The starting design is an antibody Fv that lays its heavy-chain CDR-H3 along a strand of the target, a DUF2007 domain-containing protein from Bacteroidota, while both chains meet a nearby hydrophobic loop. All structures and binding effects here are computed, not measured.

Target: MEKEWKRIYISNKIHLVEIVRAVLADNDIPSVVVDKRDSSYISIGDIEVYVSEENAILAQVLIEQNSL

Starting design: VH: QVQLQESGPGLVKPSETLSLTCTVSGGSISTGSYYWGWIRQPPGKGLEWIGSIFYSGSTYYNPSLKSRVTISVDTSKNQFSLKMNSMTAADTAVYYCAREQHIILNIDDGKFAIYFDYWGQGTLVTVSS VL: QSALTQPPSVSGAPGQRVAISCTGSSANIGDNQVVHWYQQLPRTAPKLLIYGVDKRPSGVPDRFSGSQSGTSASLVITGLQPEDEADYFCQSVDSSLNTFVFGTGTKVTVL

In silico complex, binder last:
């Protein structure tokens, strides 16, 4: 029942993350942004974008097609 | 499917620099989906994370080793590398490269799982005094 | 420097149940820090066995199960087989040290 969410994008540049979020939203793909630079949980990593497992391949294709 | 393989010298003299390379096959390190890590294991002992790299060149290091470790990536060769300065007998270990996976287990509370899903076979590095 | 604590060894006869504990602190095992497990056969690399407390990757038999409560985790092997003789390591992340931490390791012996 619980769906795993997979990271499909990492950047230290917030404007690129915002573009990725917009591309995914335009294709009806829900996404979650995690800023691991300033997390109370863990600080290993940058700004990350996660999508549900069933959307991961499409999300990766969209990112690639937009040269992100 | 994804396979990782370490290469480099098995013997290093004290005070010299270790240089290892990990070659990734069956997948691309340029996908933007994974970190790539180095982990070591002294003979008969436990595992210690050294550091990780993202294909853009962003690096993250174990704070206890950070001052003498450099990890780099060569996306054109699908490889990433470890350099560790000032080697001592305490650095004798099997060195592994591994793929680092990050997932969210529960979206509502942001519960994360961060682990190593594929490992290289390991290469023994001996520091001989 | 920090390590998760495991018993040095456990043993059981074929078909029996063994359990391996993994004990940490609130900085590395808890609601926001989950435990993963690796199997290391003699002279081989570690292999992912359990992730996210209790999830088995494809190819891992269901006789392996994991659980976590408080600042401890447990790996259980039921129906113990000779091929289960290996070293087992737990792993999490430590939020105060901002690093990965591994357990001290447990050798499972099949009698």
């Amino acid at each position: 029942m619980e769906k795993e969410w997979k990271r499909i994008y990492i950047s230290n540049k917030i404007h690129l993350v915002e573009i990725v979020r917009a591309v995914l939203a335009d294709n009806d793909i829900p996404s979650v942004v995690v800023d691991k630079r300033d997390s109370s949980y863990i600080s290993i990593g940058d700004i990350e974008v996660y999508v549900s497992e069933e959307n991961a391949i499409l999300a990766q294709v969209l990112i690639e097609q937009n040269s992100l | 499917q994804v396979q990782l393989q370490e290469s480099g010298p098995g013997l290093v003299k004290p005070s010299e620099t270790l240089s290892l390379t990990c070659t990734v096959s069956g997948g691309s390190i340029s996908t933007g989906s994974y970190y790539w890590g180095w982990i070591r294991q002294p003979p008969g002992k436990g595992l210690e994370w050294i550091g990780s790299i993202f294909y853009s060149g962003s690096t993250y290091y174990n704070p206890s080793l950070k001052s003498r470790v450099t990890i780099s990536v060569d996306t054109s060769k699908n490889q990433f590398s470890l350099k560790m300065n000032s080697m001592t007998a305490a650095d004798t270990a099997v060195y592994y490269c591994a793929r680092e996976q990050h997932i969210i287990l529960n979206i509502d509370d942001g519960k994360f799982a961060i682990y190593f899903d594929y490992w290289g076979q390991g290469t023994l590095v001996t520091v001989s005094s | 420097q920090s390590a998760l604590t495991q018993p040095p060894s456990v043993s059981g006869a074929p078909g029996q149940r063994v359990a391996i504990s993994c004990t940490g602190s609130s900085a590395n095992i808890g609601d926001n820090q989950v435990v993963h497990w690796y199997q290391q056969l003699p002279r081989t690399a570690p292999k992912l066995l359990i992730y996210g407390v209790d999830k088995r990757p494809s190819g891992v038999p269901d006789r392996f199960s994991g659980s976590q409560s408080g600042t401890s985790a447990s790996l259980v092997i039921t129906g113990l087989q000779p091929e289960d003789e290996a070293d087992y390591f737990c792993q999490s992340v430590d939020s105060s040290l901002n690093t990965f931490v591994f357990g001290t390791g447990t050798k499972v012996t099949v009698l």

Numbering runs sequentially along each chain. Heavy-chain Ile104 pairs backbones with target Trp5, heavy-chain CDR-H1 and His102 meet target Arg7, and the target loop from Tyr41 to Asp46 touches both chains.

The first mutant, heavy-chain I103W with I107L, underperforms in silico. The original isoleucines rest against target Glu4 and against Trp5 and Val32, respectively. The mutant cannot be placed reliably, so neither replacement can be singled out.

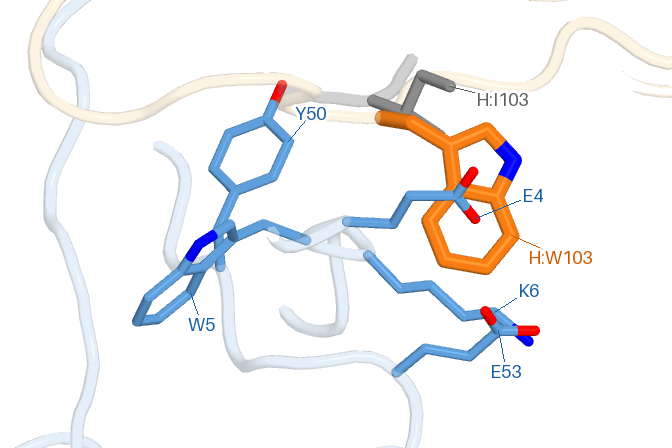
Heavy-chain I103W near target Glu4, Trp5 and Lys6, with the old side chain gray, the new one orange and target residues blue. The close-ups each come from a single predicted structure, whose polar contacts are dashed; the description keeps to bonds found in a majority of the models.

Heavy-chain F54Y with light-chain F100P is disfavored by the calculation. The phenylalanines cover target Ile10 and Ile44, respectively. Proline removes an aromatic ring and constrains the backbone, a possible cause, but no dependable pose is available to check.

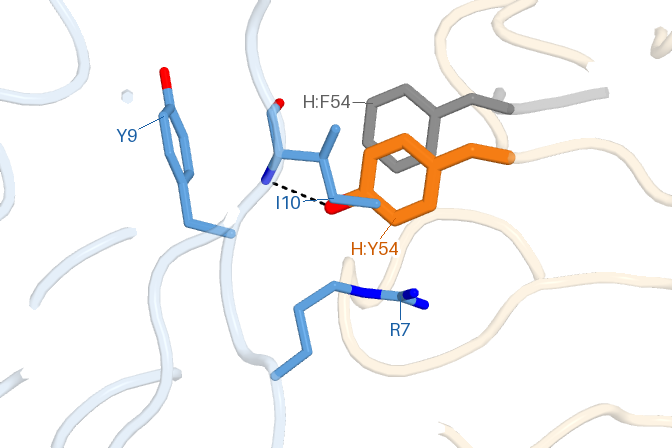
Heavy-chain F54Y near target Arg7, Tyr9 and Ile10.

Heavy-chain Y34F leaves predicted affinity about level and is not kept. The tyrosine only grazes target Arg7, so its hydroxyl may matter little, although the mutant's placement is uncertain.

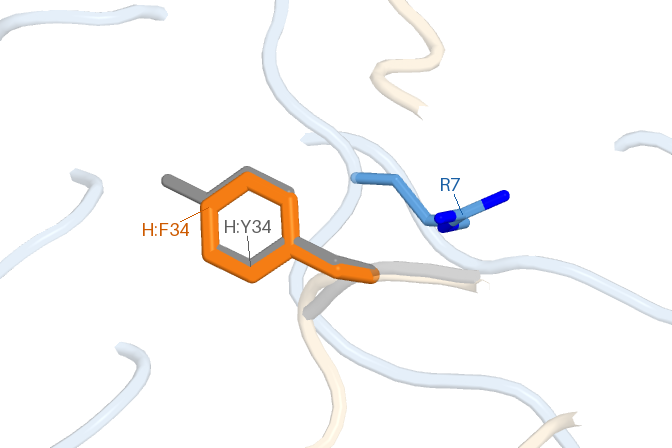
Heavy-chain Y34F beside target Arg7.

With heavy-chain Y60A and K111I, predicted affinity rises sharply, and this becomes the parent sequence. The tyrosine lies against target Ile44 and Gly45 and hydrogen-bonds to Asp46, whereas alanine scarcely reaches that loop. Heavy-chain Tyr35 trades target Gly45 and Asp46 for Ile44 and a bond to Arg7, and heavy-chain His102 pairs backbones with that arginine. Position 111 has no lasting contact either way. Removing bulk may let the interface resettle, but the two effects are not separated.

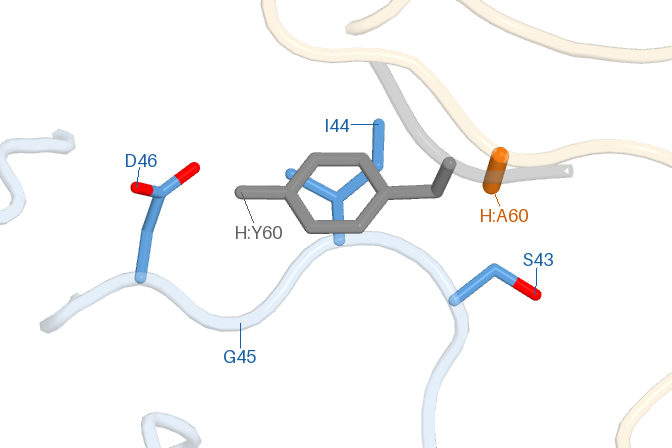
Heavy-chain Y60A near target Ser43, Ile44, Gly45 and Asp46.

The predicted effect of heavy-chain A60V with N106E is negative. Valine gains contact with target Ile44, while position 106 only brushes the target's N-terminus before and after. Heavy-chain Tyr35 loses its bond to target Arg7, which may outweigh the added packing.

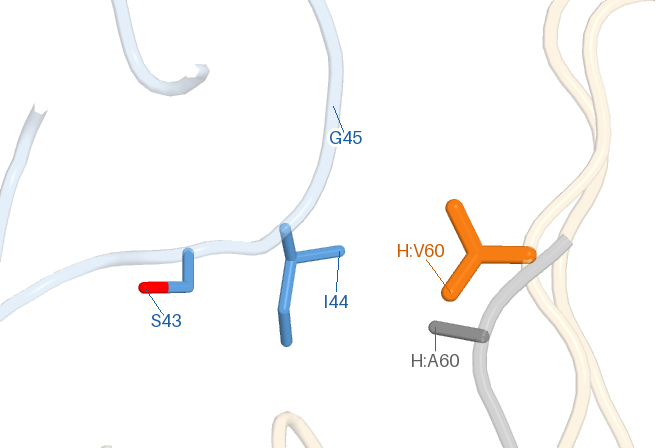
Heavy-chain A60V near target Ser43, Ile44 and Gly45.

Heavy-chain S33M with Y35N is strongly favored by the calculation, and both join the parent sequence. Methionine keeps serine's contact with target Ile8 and extends to Lys6 and Gln60. Asparagine still bonds to target Arg7 and touches Ile44, without tyrosine's bulk. The backbone bond from position 33 to target Arg7 gives way to bonds from heavy-chain Gly32 and Tyr34, suggesting that CDR-H1 fits more closely around the arginine.

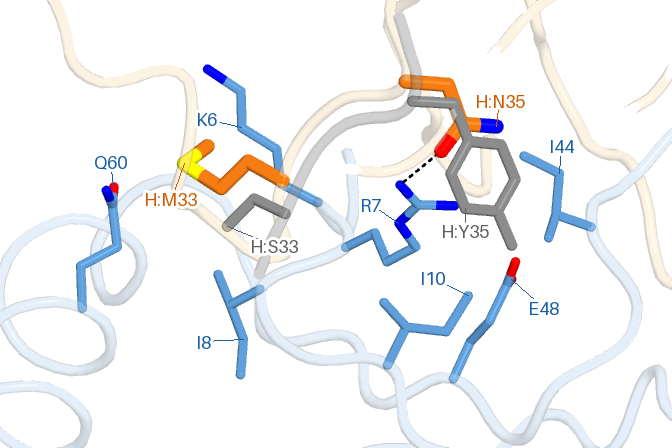
Heavy-chain Y35N and S33M near target Lys6, Arg7, Ile8, Ile44 and Gln60.

Predicted affinity falls steeply with heavy-chain Y34D and light-chain K55L. Aspartate might be expected to attract target Arg7, yet hardly touches it. The backbone bonds from heavy-chain positions 32, 34 and 102 to that arginine disappear, a likely cost despite new bonds to it. The light-chain position stays marginal to target Glu4.

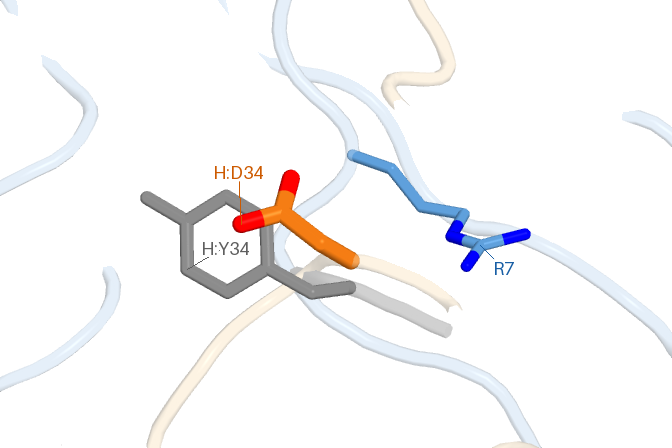
Heavy-chain Y34D beside target Arg7.

Heavy-chain N35S with A60Y underperforms badly in silico. Serine may be too short to reproduce asparagine's bond to target Arg7, and tyrosine restores bulk beside target Ile44. Without a trustworthy pose, both explanations are tentative.

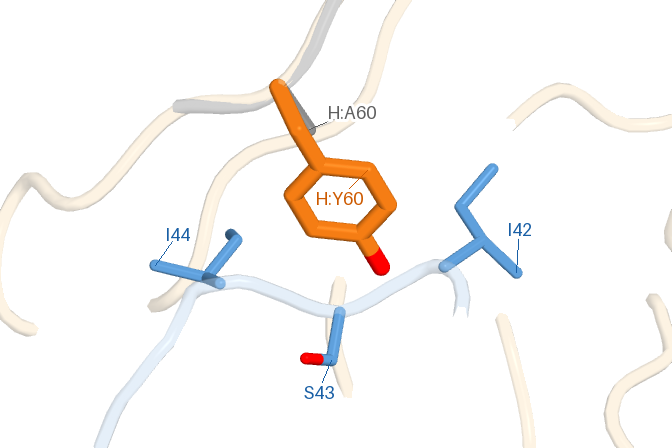
Heavy-chain A60Y, laid onto the parent's pose, near target Ile42, Ser43 and Ile44.

Light-chain N98F has a negative predicted effect. The ring spreads over target Ser40, Tyr41 and Ile42 but cannot make asparagine's hydrogen bond to the Ile42 backbone. Heavy-chain Trp49 and Ser58 also lose contact with this loop, so the ring seems to disturb the surrounding fit.

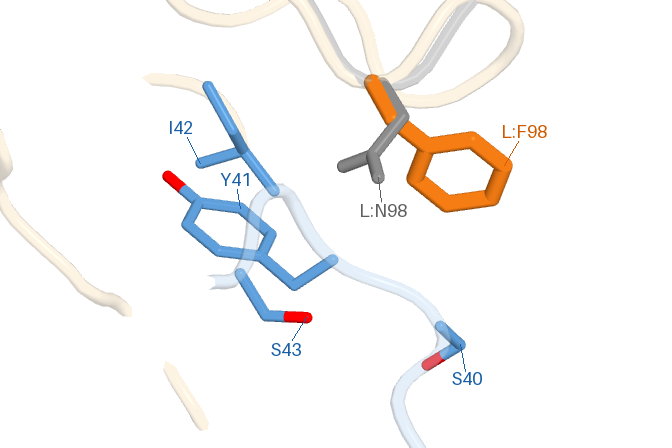
Light-chain N98F near target Ser40, Tyr41 and Ile42.

The calculation disfavors heavy-chain M33Y with light-chain Y51W. The new tyrosine bonds to target Gln60 but gives up Lys6, while tryptophan stays against target Glu4 without the former hydrogen bond. Heavy-chain Ile103 also leaves that glutamate, and these losses may exceed the gain.

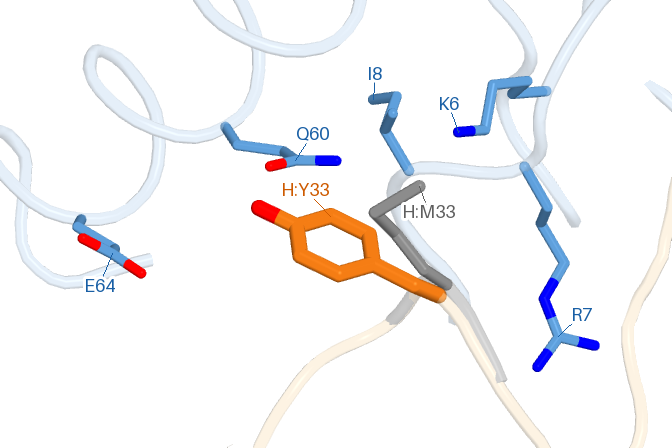
Heavy-chain M33Y near target Lys6, Ile8 and Gln60.

When heavy-chain M33Y is paired with N35L instead, predicted affinity falls a long way. Tyrosine again misses target Lys6. Leucine is close to asparagine in size, but its side chain cannot hydrogen-bond to target Arg7, and heavy-chain Tyr34 loses its backbone bond there too. This suggests that polarity matters at position 35.

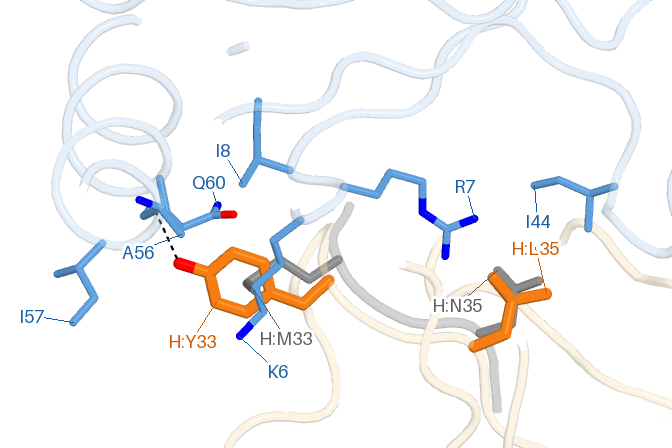
Heavy-chain M33Y and N35L near target Arg7, Ile8, Ile44 and Gln60.

Heavy-chain N35Y with light-chain T99W is heavily disfavored. Tyrosine lies against target Arg7, Ile10 and Ile44, but bonds to the Ile44 backbone instead of the arginine. Heavy-chain Gly32, Tyr34 and His102 all lose their backbone bonds to target Arg7, as though the ring wedges them away. Tryptophan makes no consistent contact where threonine skims target Ile42.

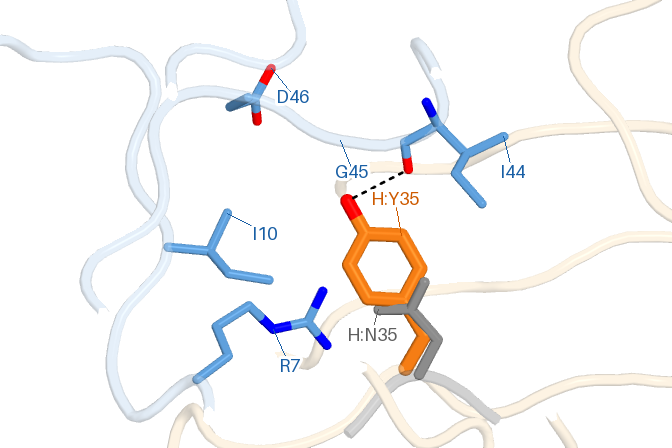
Heavy-chain N35Y near target Arg7, Ile10 and Ile44.

The predicted effect of heavy-chain I104L with light-chain F100Y is neutral, so the parent sequence stands. Leucine preserves the backbone pairing with target Trp5 and the contact with Tyr50, and either aromatic ring covers target Ile42. Both sites appear to tolerate these conservative replacements.

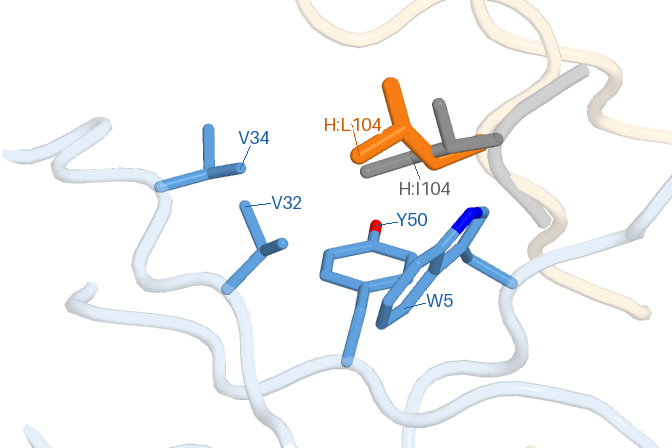
Heavy-chain I104L near target Trp5, Val32, Val34 and Tyr50.

Heavy-chain M33R with T59Y underperforms in silico. Arginine retains methionine's contacts with target Ile8 and Gln60 but brings a positive charge close to Lys6, probably causing repulsion. Position 59 remains at the fringe of target Ile44.

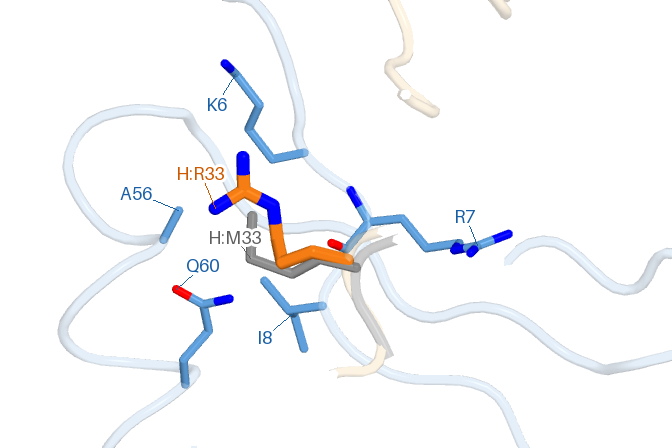
Heavy-chain M33R near target Lys6, Ile8 and Gln60.

Heavy-chain F54Y on its own outperforms the parent sequence in silico and is carried forward. The ring keeps target Ile10 and adds Ile44 and Asp46, with a hydrogen bond to the aspartate that suits the new hydroxyl. Heavy-chain Ser58 also bonds to that aspartate. The earlier setback with F54Y may therefore reflect the accompanying proline or the different parent sequence.

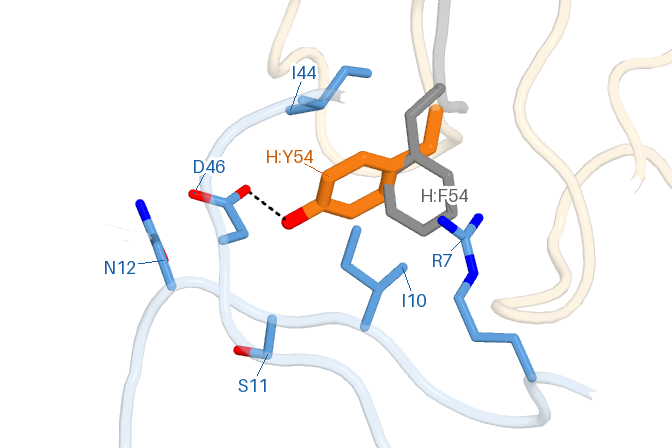
Heavy-chain F54Y near target Ile10, Ile44 and Asp46.

For heavy-chain Y54K with A60R, the predicted effect is strongly negative. Lysine forms a salt bridge with target Asp46 and bonds to the Ile44 backbone, but heavy-chain positions 35, 54 and 60 all lose close packing against that isoleucine. Heavy-chain Tyr34 also loses its bond to target Arg7. The charge pair apparently cannot repay these losses.

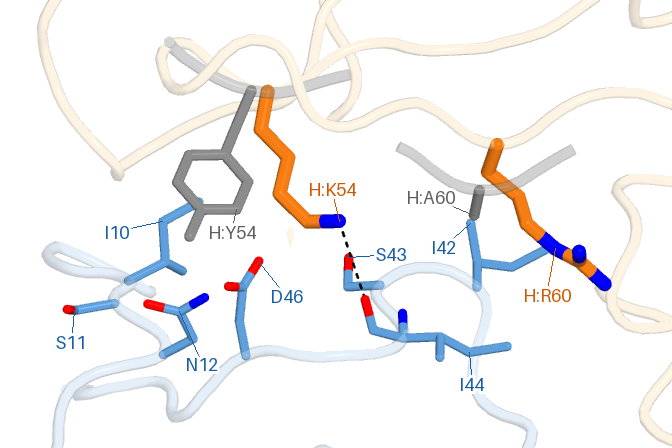
Heavy-chain Y54K and A60R near target Ile10, Ile42, Ile44 and Asp46.

The best design overall carries heavy-chain S33M, Y35N, F54Y, Y60A and K111I, with the light chain unchanged. It far outperforms the start in silico, and its interface is modelled with confidence.

Final design: VH: QVQLQESGPGLVKPSETLSLTCTVSGGSISTGMYNWGWIRQPPGKGLEWIGSIYYSGSTAYNPSLKSRVTISVDTSKNQFSLKMNSMTAADTAVYYCAREQHIILNIDDGIFAIYFDYWGQGTLVTVSS VL: QSALTQPPSVSGAPGQRVAISCTGSSANIGDNQVVHWYQQLPRTAPKLLIYGVDKRPSGVPDRFSGSQSGTSASLVITGLQPEDEADYFCQSVDSSLNTFVFGTGTKVTVL

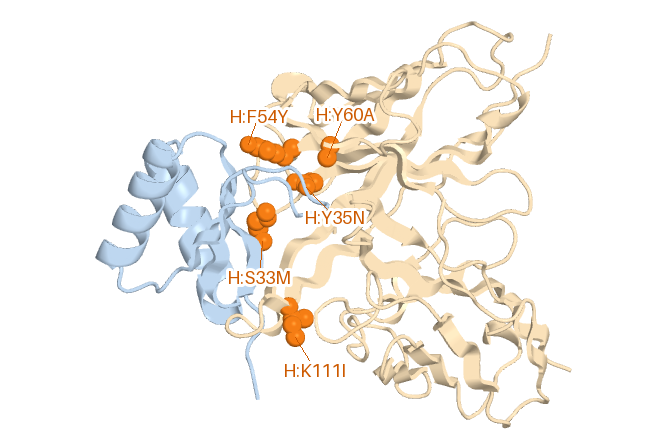
The whole final complex, with the target pale blue, the binder pale orange and side chains that differ from the start as orange spheres.

The predictions favor a binder that surrounds target Arg7 with hydrogen bonds, from the heavy-chain backbone at positions 32, 34 and 102 and from a compact amide at 35. Along the same strand, they favor a flexible, uncharged side chain at heavy-chain 33 against target Ile8 and Gln60, and isoleucine or leucine at heavy-chain 104, whose backbone pairs with target Trp5. At the target's loop, the preferred arrangement has tyrosine at heavy-chain 54 reaching target Asp46, alanine at heavy-chain 60 beside target Ile44, and asparagine at light-chain 98 with an aromatic at 100 near target Ile42.

Choices to avoid, mostly inferred from paired replacements, are bulky or nonpolar residues at heavy-chain 35, larger residues at 60, aspartate at 34, and positive charge beside target Lys6 or Ile44. Extra packing, or even a salt bridge, brings no predicted gain in mutants that also lose backbone bonds to target Arg7.